# Side-chain edits to a minibinder against a TonB C-terminal domain

A binder at this site has to cover nonpolar side chains while satisfying the charged groups and exposed loop backbone around them. The site belongs to a TonB C-terminal domain-containing protein from Aquabacterium sp., and the binder is an 86-residue helical miniprotein. All structures and binding outcomes here are computed, and none comes from an experiment.

Target sequence: MGSTAWLAGCASKKQEAASSTGATSTPSKPAADPGAVTGTVKPGGRVVLSAPSQSRNWKEVRLQAARRLVAANPDITYMGKPPDLLRAIPVLTFELNADGTIRRVEVMRYPSQDRETVNIAVESMRRAAPFGNVSHLPKPWRFNETFLFNNQHKFKPMTLDQL

Starting binder: DDDDDDEEEARRRRRRRRLLNFMWDALDELMRYNNPGARRRFFMQFIARLYELMNEAFADDDDDDDDYDYDMFEDIYRFMLRYVFQ

Computed backbone of the complex, before any changes:
């Protein structure tokens, strides 16, 4: 009466022979910069980012996240010097799962005007996720970003203004 | 009993959150001025108060570099310097 009742693997996962060893595109750039982000525009104008790199520390996580944020949202971000009069400066906290997906978003500080910029910032960061596996980093798994909005409701992450 | 350790850690987090809020309030105020002289005068008052709050928020004398909140405070401070004097 012993039966090695083994899962009836009827629903075998259609896993992934998916690594296309085929040369879909031959020249992959050497990955010299761990914070480098590339994006592809899909039909319909949506930007799809390259997979995130695994960061060695929280400073690298913040930097990669800020770069992904700009790359994912080219129409509503600006680069260069922030203007003399910033319109809104929401601050958000992003808690991560071990795999670098967003677990929770907290508003750490609401701006004094243009509170809809909070929603723009939240949606923008969700488009930039995930941020790479963080299971090797010290807890808590979270970081902040400050969004420097101009009068056109475009923003620059403060992390990129520190470079 | 673990309650004392948790309460002390919560108290440290509240002091550091107060420092962050103070720095963001200062940045928020700076962006209301369209006059460089007014921005510099406000910034000097901010510096005087910042020292007091930093001493309270980082009263433990351990490694500052291991505290990622310290990096955020430094980033905000450097941005304010650039904003006021550039």
């Amino acid at each position: 009466m012993g039966s090695t009742a083994w899962l009836a693997g009827c629903a075998s996962k259609k896993q992934e022979a998916a690594s296309s060893t085929g040369a879909t595109s031959t020249p992959s750039k050497p990955a010299a910069d761990p914070g480098a982000v590339t994006g592809t525009v899909k039909p319909g104008g949506r930007v799809v980012l390259s997979a995130p790199s695994q960061s060695r520390n929280w400073k690298e996580v913040r930097l990669q996240a800020a770069r992904r944020l700009v790359a994912a949202n080219p129409d509503i971000t600006y680069m260069g010097k922030p203007p003399d009069l910033l319109r809104a400066i929401p601050v958000l906290t992003f808690e991560l799962n071990a795999d670098g997906t967003i677990r929770r978003v907290e508003v750490m500080r609401y701006p004094s005007q243009d509170r809809e910029t909070v929603n723009i910032a939240v949606e923008s960061m969700r488009r930039a996720a995930p941020f790479g596996n963080v299971s090797h980093l010290p807890k808590p798994w979270r970081f902040n970003e400050t969004f420097l909005f101009n009068n056109q409701h475009k923003f620059k992450p403060m992390t990129l203004d520190q470079l | 009993d673990d309650d004392d350790d948790d309460e002390e850690e919560a108290r440290r987090r509240r002091r550091r959150r107060r420092l962050l809020n103070f720095m963001w309030d200062a940045l928020d105020e700076l962006m209301r001025y369209n006059n460089p002289g007014a921005r510099r005068r406000f910034f000097m008052q901010f510096i005087a108060r910042l020292y007091e709050l930093m001493n309270e928020a980082f009263a433990d004398d351990d490694d500052d570099d291991d505290d990622y909140d310290y990096d955020m405070f430094e980033d905000i401070y450097r941005f304010m310097l650039r904003y006021v004097f550039q």

Each variant applies its edits to the running best, initially the starting binder, and is compared with it.

## D25->E/Y83->R

Binder D25, in helix 1, forms a salt bridge with target R109. Binder Y83, in helix 3, rests against target D84 and hydrogen bonds to its backbone. Predicted binding after D25->E/Y83->R remains comparable, and the edits are not kept. E25 has no steady contact, while R83 keeps the D84 contacts and adds a hydrogen bond to the backbone of target P83. The loss and gain may offset each other.

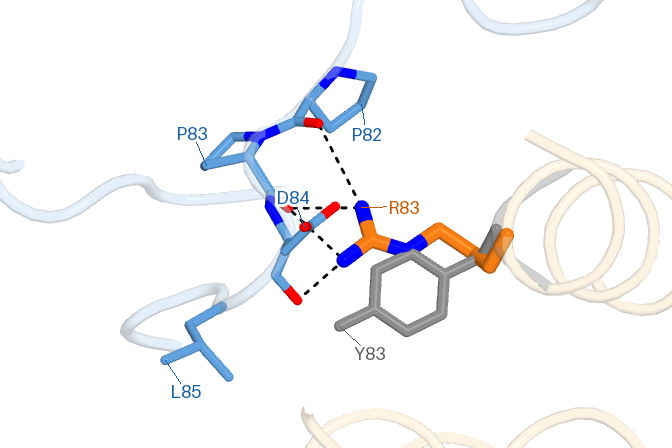
Y83->R near target P82, P83, D84 and L85, with the old side chain gray, the new one orange and target residues blue. These views use one predicted model apiece and draw its polar contacts as dashes; some don't hold up in repeat predictions, and the text doesn't count them.

## Y68->F

Binder Y68, in helix 3, only grazes target R62 and R142. With Y68->F, the computed outcome for binding is essentially no change, and tyrosine stays. The pose shifts, and F68 makes no lasting contact. The hydroxyl probably contributes little at this stage.

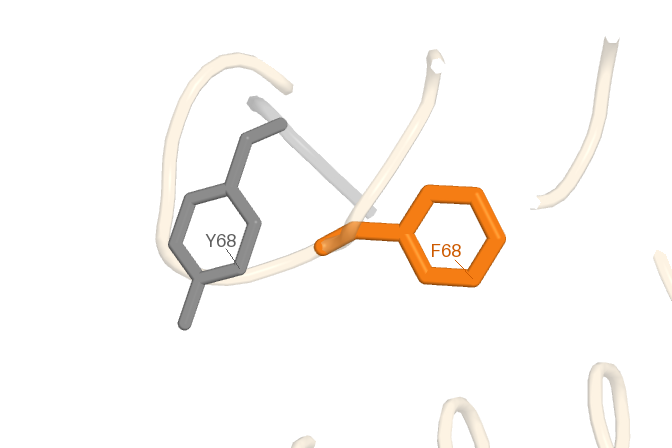
Y68->F, with the old binder laid onto the new pose and no target residue close enough to draw.

## W24->Y

Binder W24, in helix 1, lies against target strand residues V91, M108 and R109. In the W24->Y variant, predicted recognition of the target improves, and this becomes the running best. Tyrosine keeps those contacts, also touches target T146 and hydrogen bonds to it. A smaller ring tipped with a hydroxyl appears to suit this partly polar surface. Elsewhere, binder L20 meets target M108, binder R39 pairs with target D84, and binder Y68 reaches target F143.

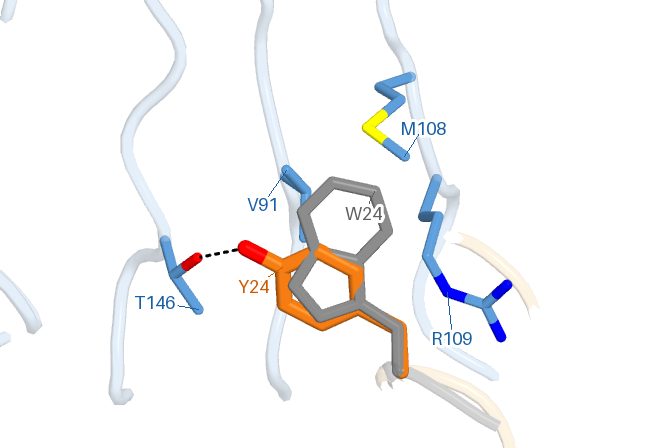
W24->Y beside target V91, M108, R109 and T146.

## M31->Q

Binder M31, in helix 1, makes nonpolar contact with target loop residues L86 and I89. Variant M31->Q shows a large gain in predicted affinity and is carried forward. Glutamine still touches target L86 and now hydrogen bonds to its backbone. The amide likely satisfies an exposed peptide group that methionine can only cover. Binder N21 also gains a hydrogen bond to target R109, binder Y83 reaches target L86, and binder R39 trades its salt bridge with target D84 for a hydrogen bond to that residue's backbone.

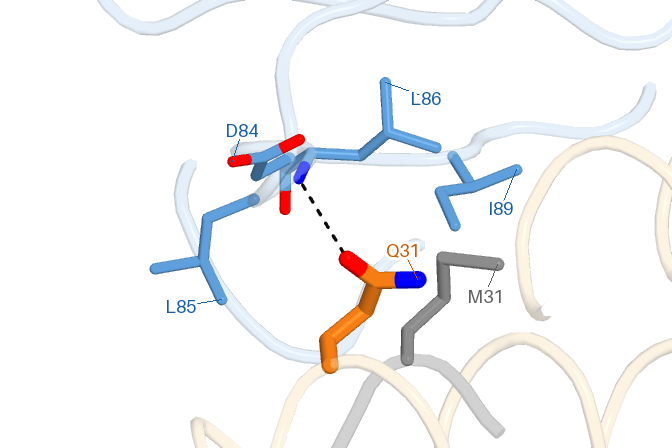
M31->Q beside target D84, L85, L86 and I89.

## Y77->E

Binder Y77, in helix 3, sits against target helix residue L7. In terms of predicted binding, Y77->E makes the binder far inferior to the running best, and it is dropped. No reliable pose emerges, so the new contacts are unknown. A carboxylate is presumably a poor replacement for a ring that covers a leucine.

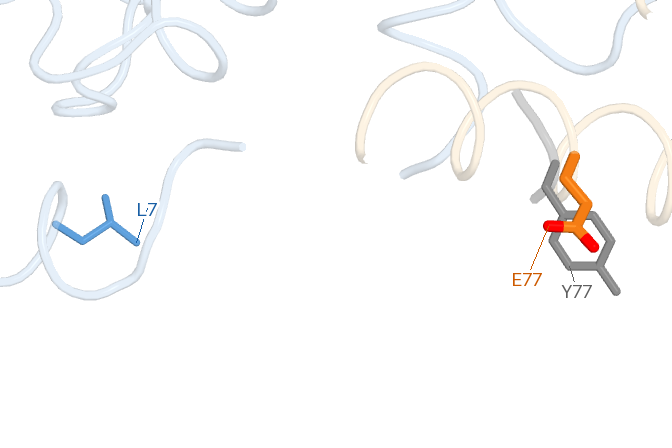
Y77->E near target L7.

## R39->H/D71->E

Binder R39, in helix 2, hydrogen bonds to the backbone of target D84, and binder D71, in helix 3, forms a salt bridge with target K14. The model says R39->H/D71->E weakens the interface, so neither edit is kept. In a shifted pose, H39 has no steady partner and E71 lies against target K59. Binder Y68 loses target R62, F143 and N144, although binder Y70 and F73 reach target S3 and W6, respectively. Either edit could be responsible.

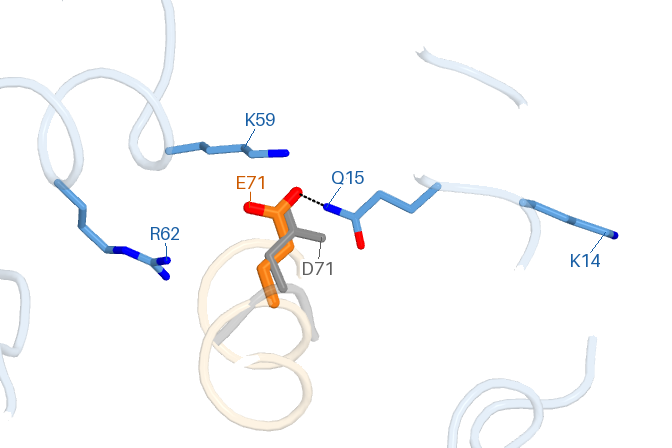
D71->E among target K14, Q15, K59 and R62.

## D67->L

Binder D67, in the loop before helix 3, has no steady target contact. Predicted binding after D67->L deteriorates, and aspartate stays. Leucine finds no partner either, but neighboring binder Y68 loses its contacts with target R62, F143 and N144. Aspartate often stabilizes the start of a helix, so D67 may help position Y68.

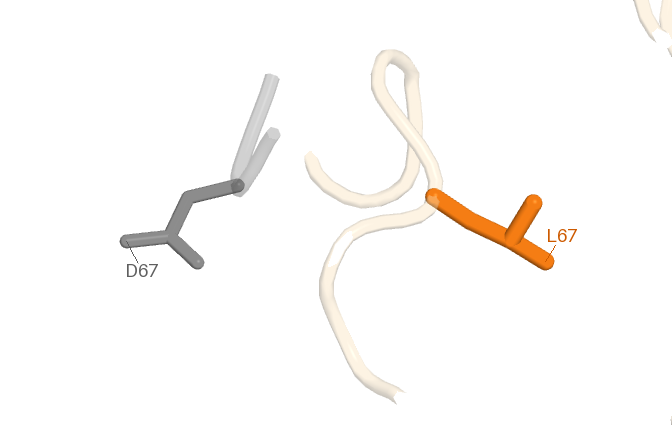
D67->L, with no target residue close enough to draw.

## L20->F/R39->E

Binder L20, in helix 1, touches target M108, while binder R39 bonds to the backbone of target D84. For L20->F/R39->E, the computed outcome is a large decline in binding, and the pair is discarded. F20 still meets M108, but E39 has no steady contact and the pose shifts. Binder N21 loses target R109, and binder Y83 loses target L86. Repulsion between E39 and D84 is plausible, though the larger ring at position 20 may also contribute.

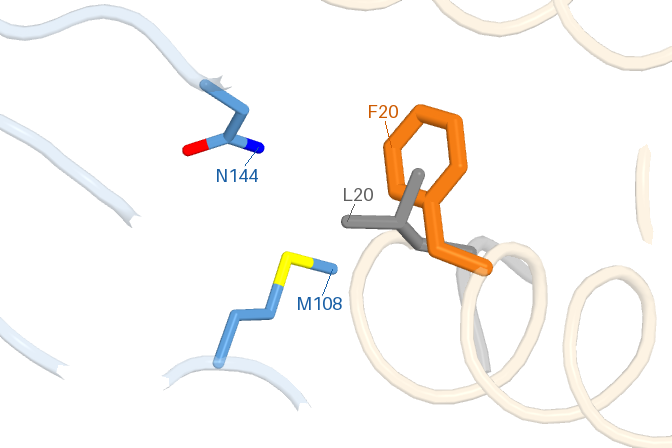
L20->F beside target M108 and N144.

## Y68->I/Y77->V

Binder Y68 now lies against target R62 and F143 and hydrogen bonds to the backbone of target N144. Binder Y77 covers target L7. In the Y68->I/Y77->V variant, predicted recognition is far poorer than in the running best, which stands. Neither new residue holds a contact, the pose shifts, and binder Q31, R39 and R82 also lose interactions. The shorter, branched side chains probably lack the reach of tyrosine, but their effects cannot be separated.

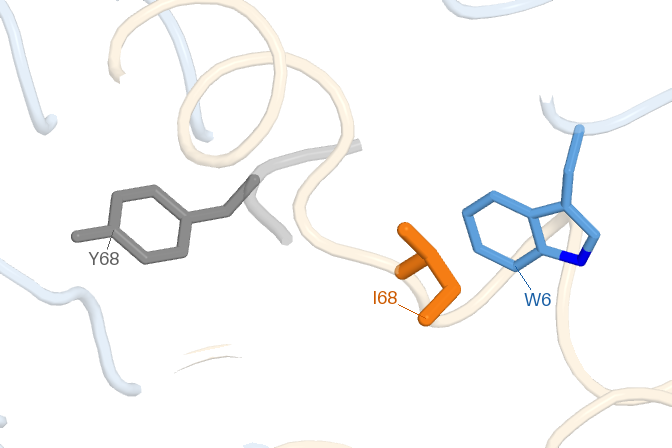
Y68->I, with the old binder laid onto the new pose and target W6 drawn.

## Y24->T/R39->I

Binder Y24 contacts target V91, R109 and T146, hydrogen bonding to the last, and binder R39 engages the backbone of target D84. Variant Y24->T/R39->I shows a large loss in predicted affinity and is set aside. The model yields no dependable pose. Threonine is probably too short to replace the ring, and isoleucine has no side-chain hydrogen bond donor, so either edit could account for the loss.

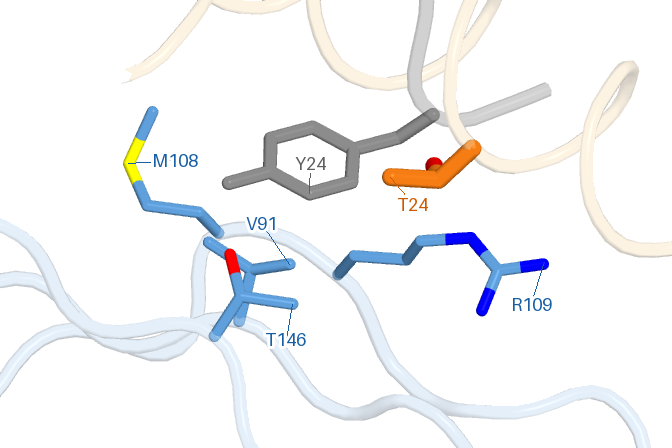
Y24->T near target V91, M108, R109 and T146.

## L20->S/Y70->E

Binder L20 rests on target M108, and binder Y70, in helix 3, on target K14. In terms of modelled binding, L20->S/Y70->E leaves the binder inferior to the running best, and it is not retained. S20 only brushes M108, E70 touches target S3, and binder N21 loses its hydrogen bond to target R109. Both edits remove nonpolar surface, which may explain the decline.

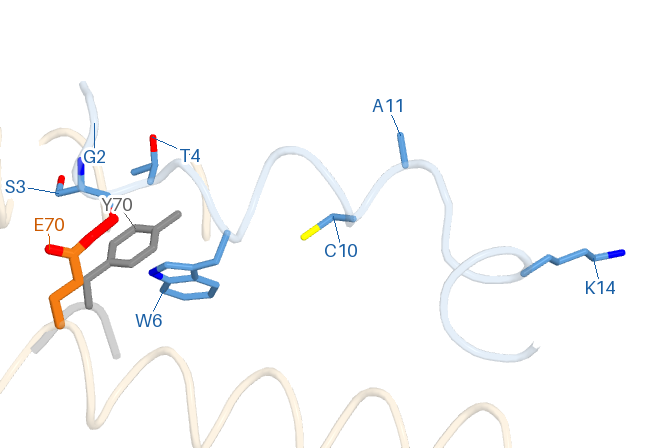
Y70->E among target G2, S3, T4, W6, C10, A11 and K14.

## Y68->W

Binder Y68 contacts target R62 and F143 and bonds to the backbone of target N144. The model says Y68->W weakens the interface, so tyrosine remains. Tryptophan touches target W58 in place of those partners, while binder Y77 loses target L7 and binder Y83 loses target L86. The bulkier ring apparently cannot reproduce the fit and hydrogen bond that tyrosine has acquired since the Y68->F variant.

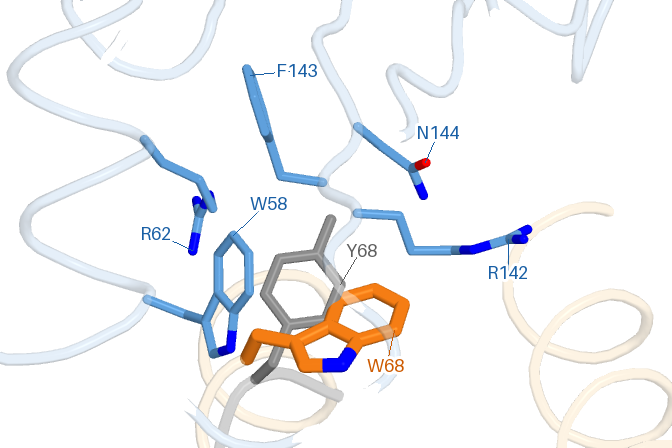
Y68->W among target W58, R62, R142, F143 and N144.

## D63->N

Binder D63, in the acidic loop before helix 3, has no lasting target contact. Predicted binding after D63->N remains comparable, and the running best is unchanged. Asparagine is equally unengaged, suggesting that this charge matters little.

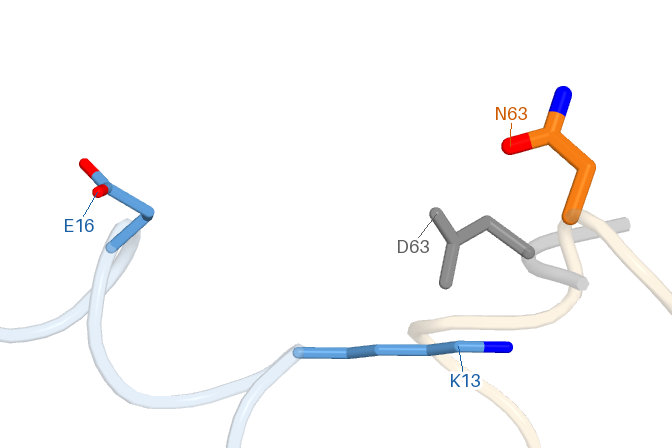
D63->N near target K13 and E16.

## F79->H

Binder F79, in helix 3, nestles among target P82, L148, M158 and D161. With F79->H, the computed outcome is a large decline in binding, and the edit is dropped. Histidine keeps L148 and M158 and hydrogen bonds to D161, but loses P82. Binder R39 and Y83 also lose their bonds to the backbone of target D84. The new hydrogen bond seemingly cannot repay the cost of a smaller, polar ring in a largely nonpolar pocket.

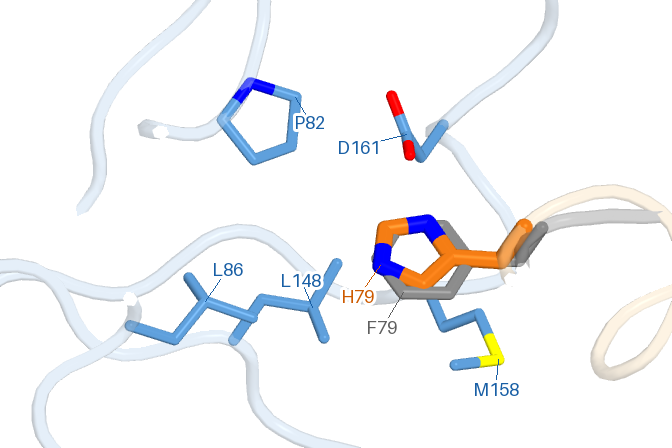
F79->H among target P82, L86, L148, M158 and D161.

## D64->V/D65->A

Binder D64 and D65, both in the acidic loop, make no steady target contact. In the D64->V/D65->A variant, predicted recognition improves, and it becomes the running best. V64 touches target S3, as binder Y70 now does, while A65 has no partner. Less negative charge and more nonpolar surface may let the loop settle near the target's N-terminus, though neither edit is tested alone.

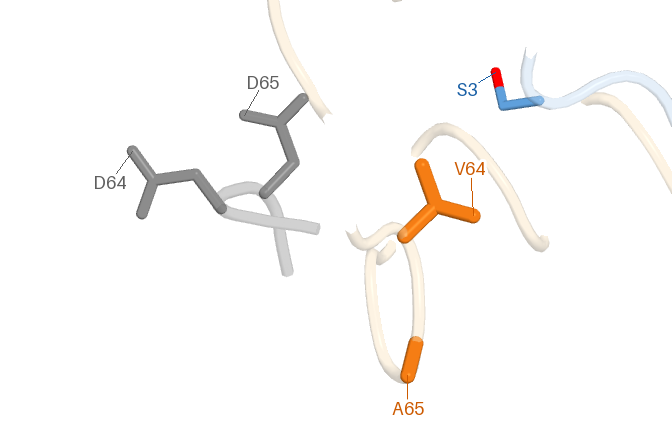
D64->V/D65->A near target S3.

## M72->H

Binder M72, in helix 3, makes only marginal contact with target N144. Variant M72->H shows a large loss in predicted affinity and is not kept. Histidine lies against N144, binder D75 and L81 reach target Q162 and C10, respectively, and binder Y83 loses target L86. These contacts do not explain so large a loss.

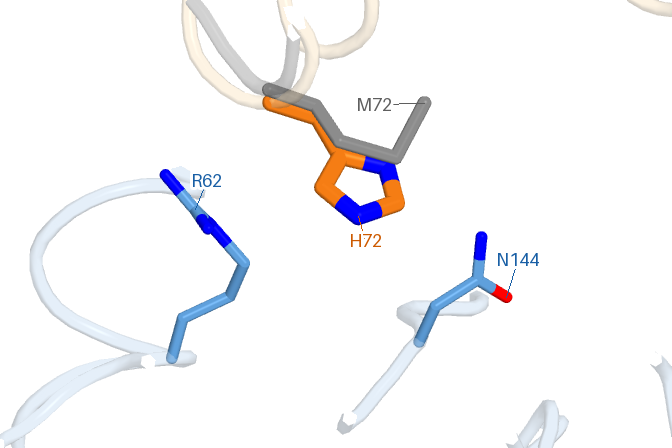
M72->H beside target R62 and N144.

## R49->E

Binder R49, in helix 2, has no steady target partner. In terms of predicted binding, R49->E leaves the binder on par with the running best, and arginine stays. Glutamate also makes no lasting contact, so the charge reversal is probably tolerated because it lies outside the interface.

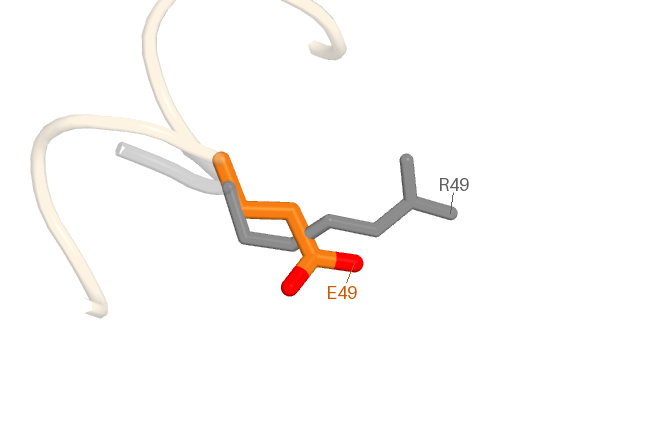
R49->E, with no target residue close enough to draw.

## The final design

The best design overall carries W24->Y/M31->Q/D64->V/D65->A. It is predicted to bind far better than the starting binder, and its interface is modelled with confidence.

Final binder: DDDDDDEEEARRRRRRRRLLNFMYDALDELQRYNNPGARRRFFMQFIARLYELMNEAFADDDDVADDYDYDMFEDIYRFMLRYVFQ

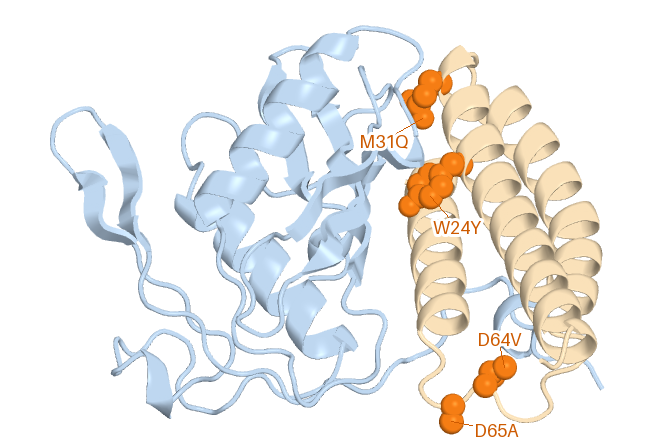
The final complex, with the target pale blue, the binder pale orange and side chains that differ from the start as orange spheres.

## What the predictions favor at this site

On binder helix 1, the predictions favor side chains that combine surface contact with a hydrogen bond: tyrosine at 24 for target V91, R109 and T146, and glutamine at 31 for the backbone of target L86. Binder L20 covers target M108, while binder N21, D25 and D28 engage target R109. From helix 2, binder R39 bonds to the backbone of target D84. Every variant that replaces it fares worse, although each carries a second edit.

On helix 3, the predictions favor aromatic residues matched to their surroundings. Binder F79 fills the pocket at target P82, L148 and M158, binder Y77 covers target W6 and L7, and binder Y68 reaches target W58, R62, F143 and the N144 backbone. In the preceding loop, V64 with A65 is preferred to the aspartate pair.

The edits to avoid are glutamate at binder position 77, histidine at 72 or 79, tryptophan at 68 and leucine at 67. The last shows that a residue can affect predicted binding without touching the target, whereas the charge changes at binder positions 49 and 63 make little difference.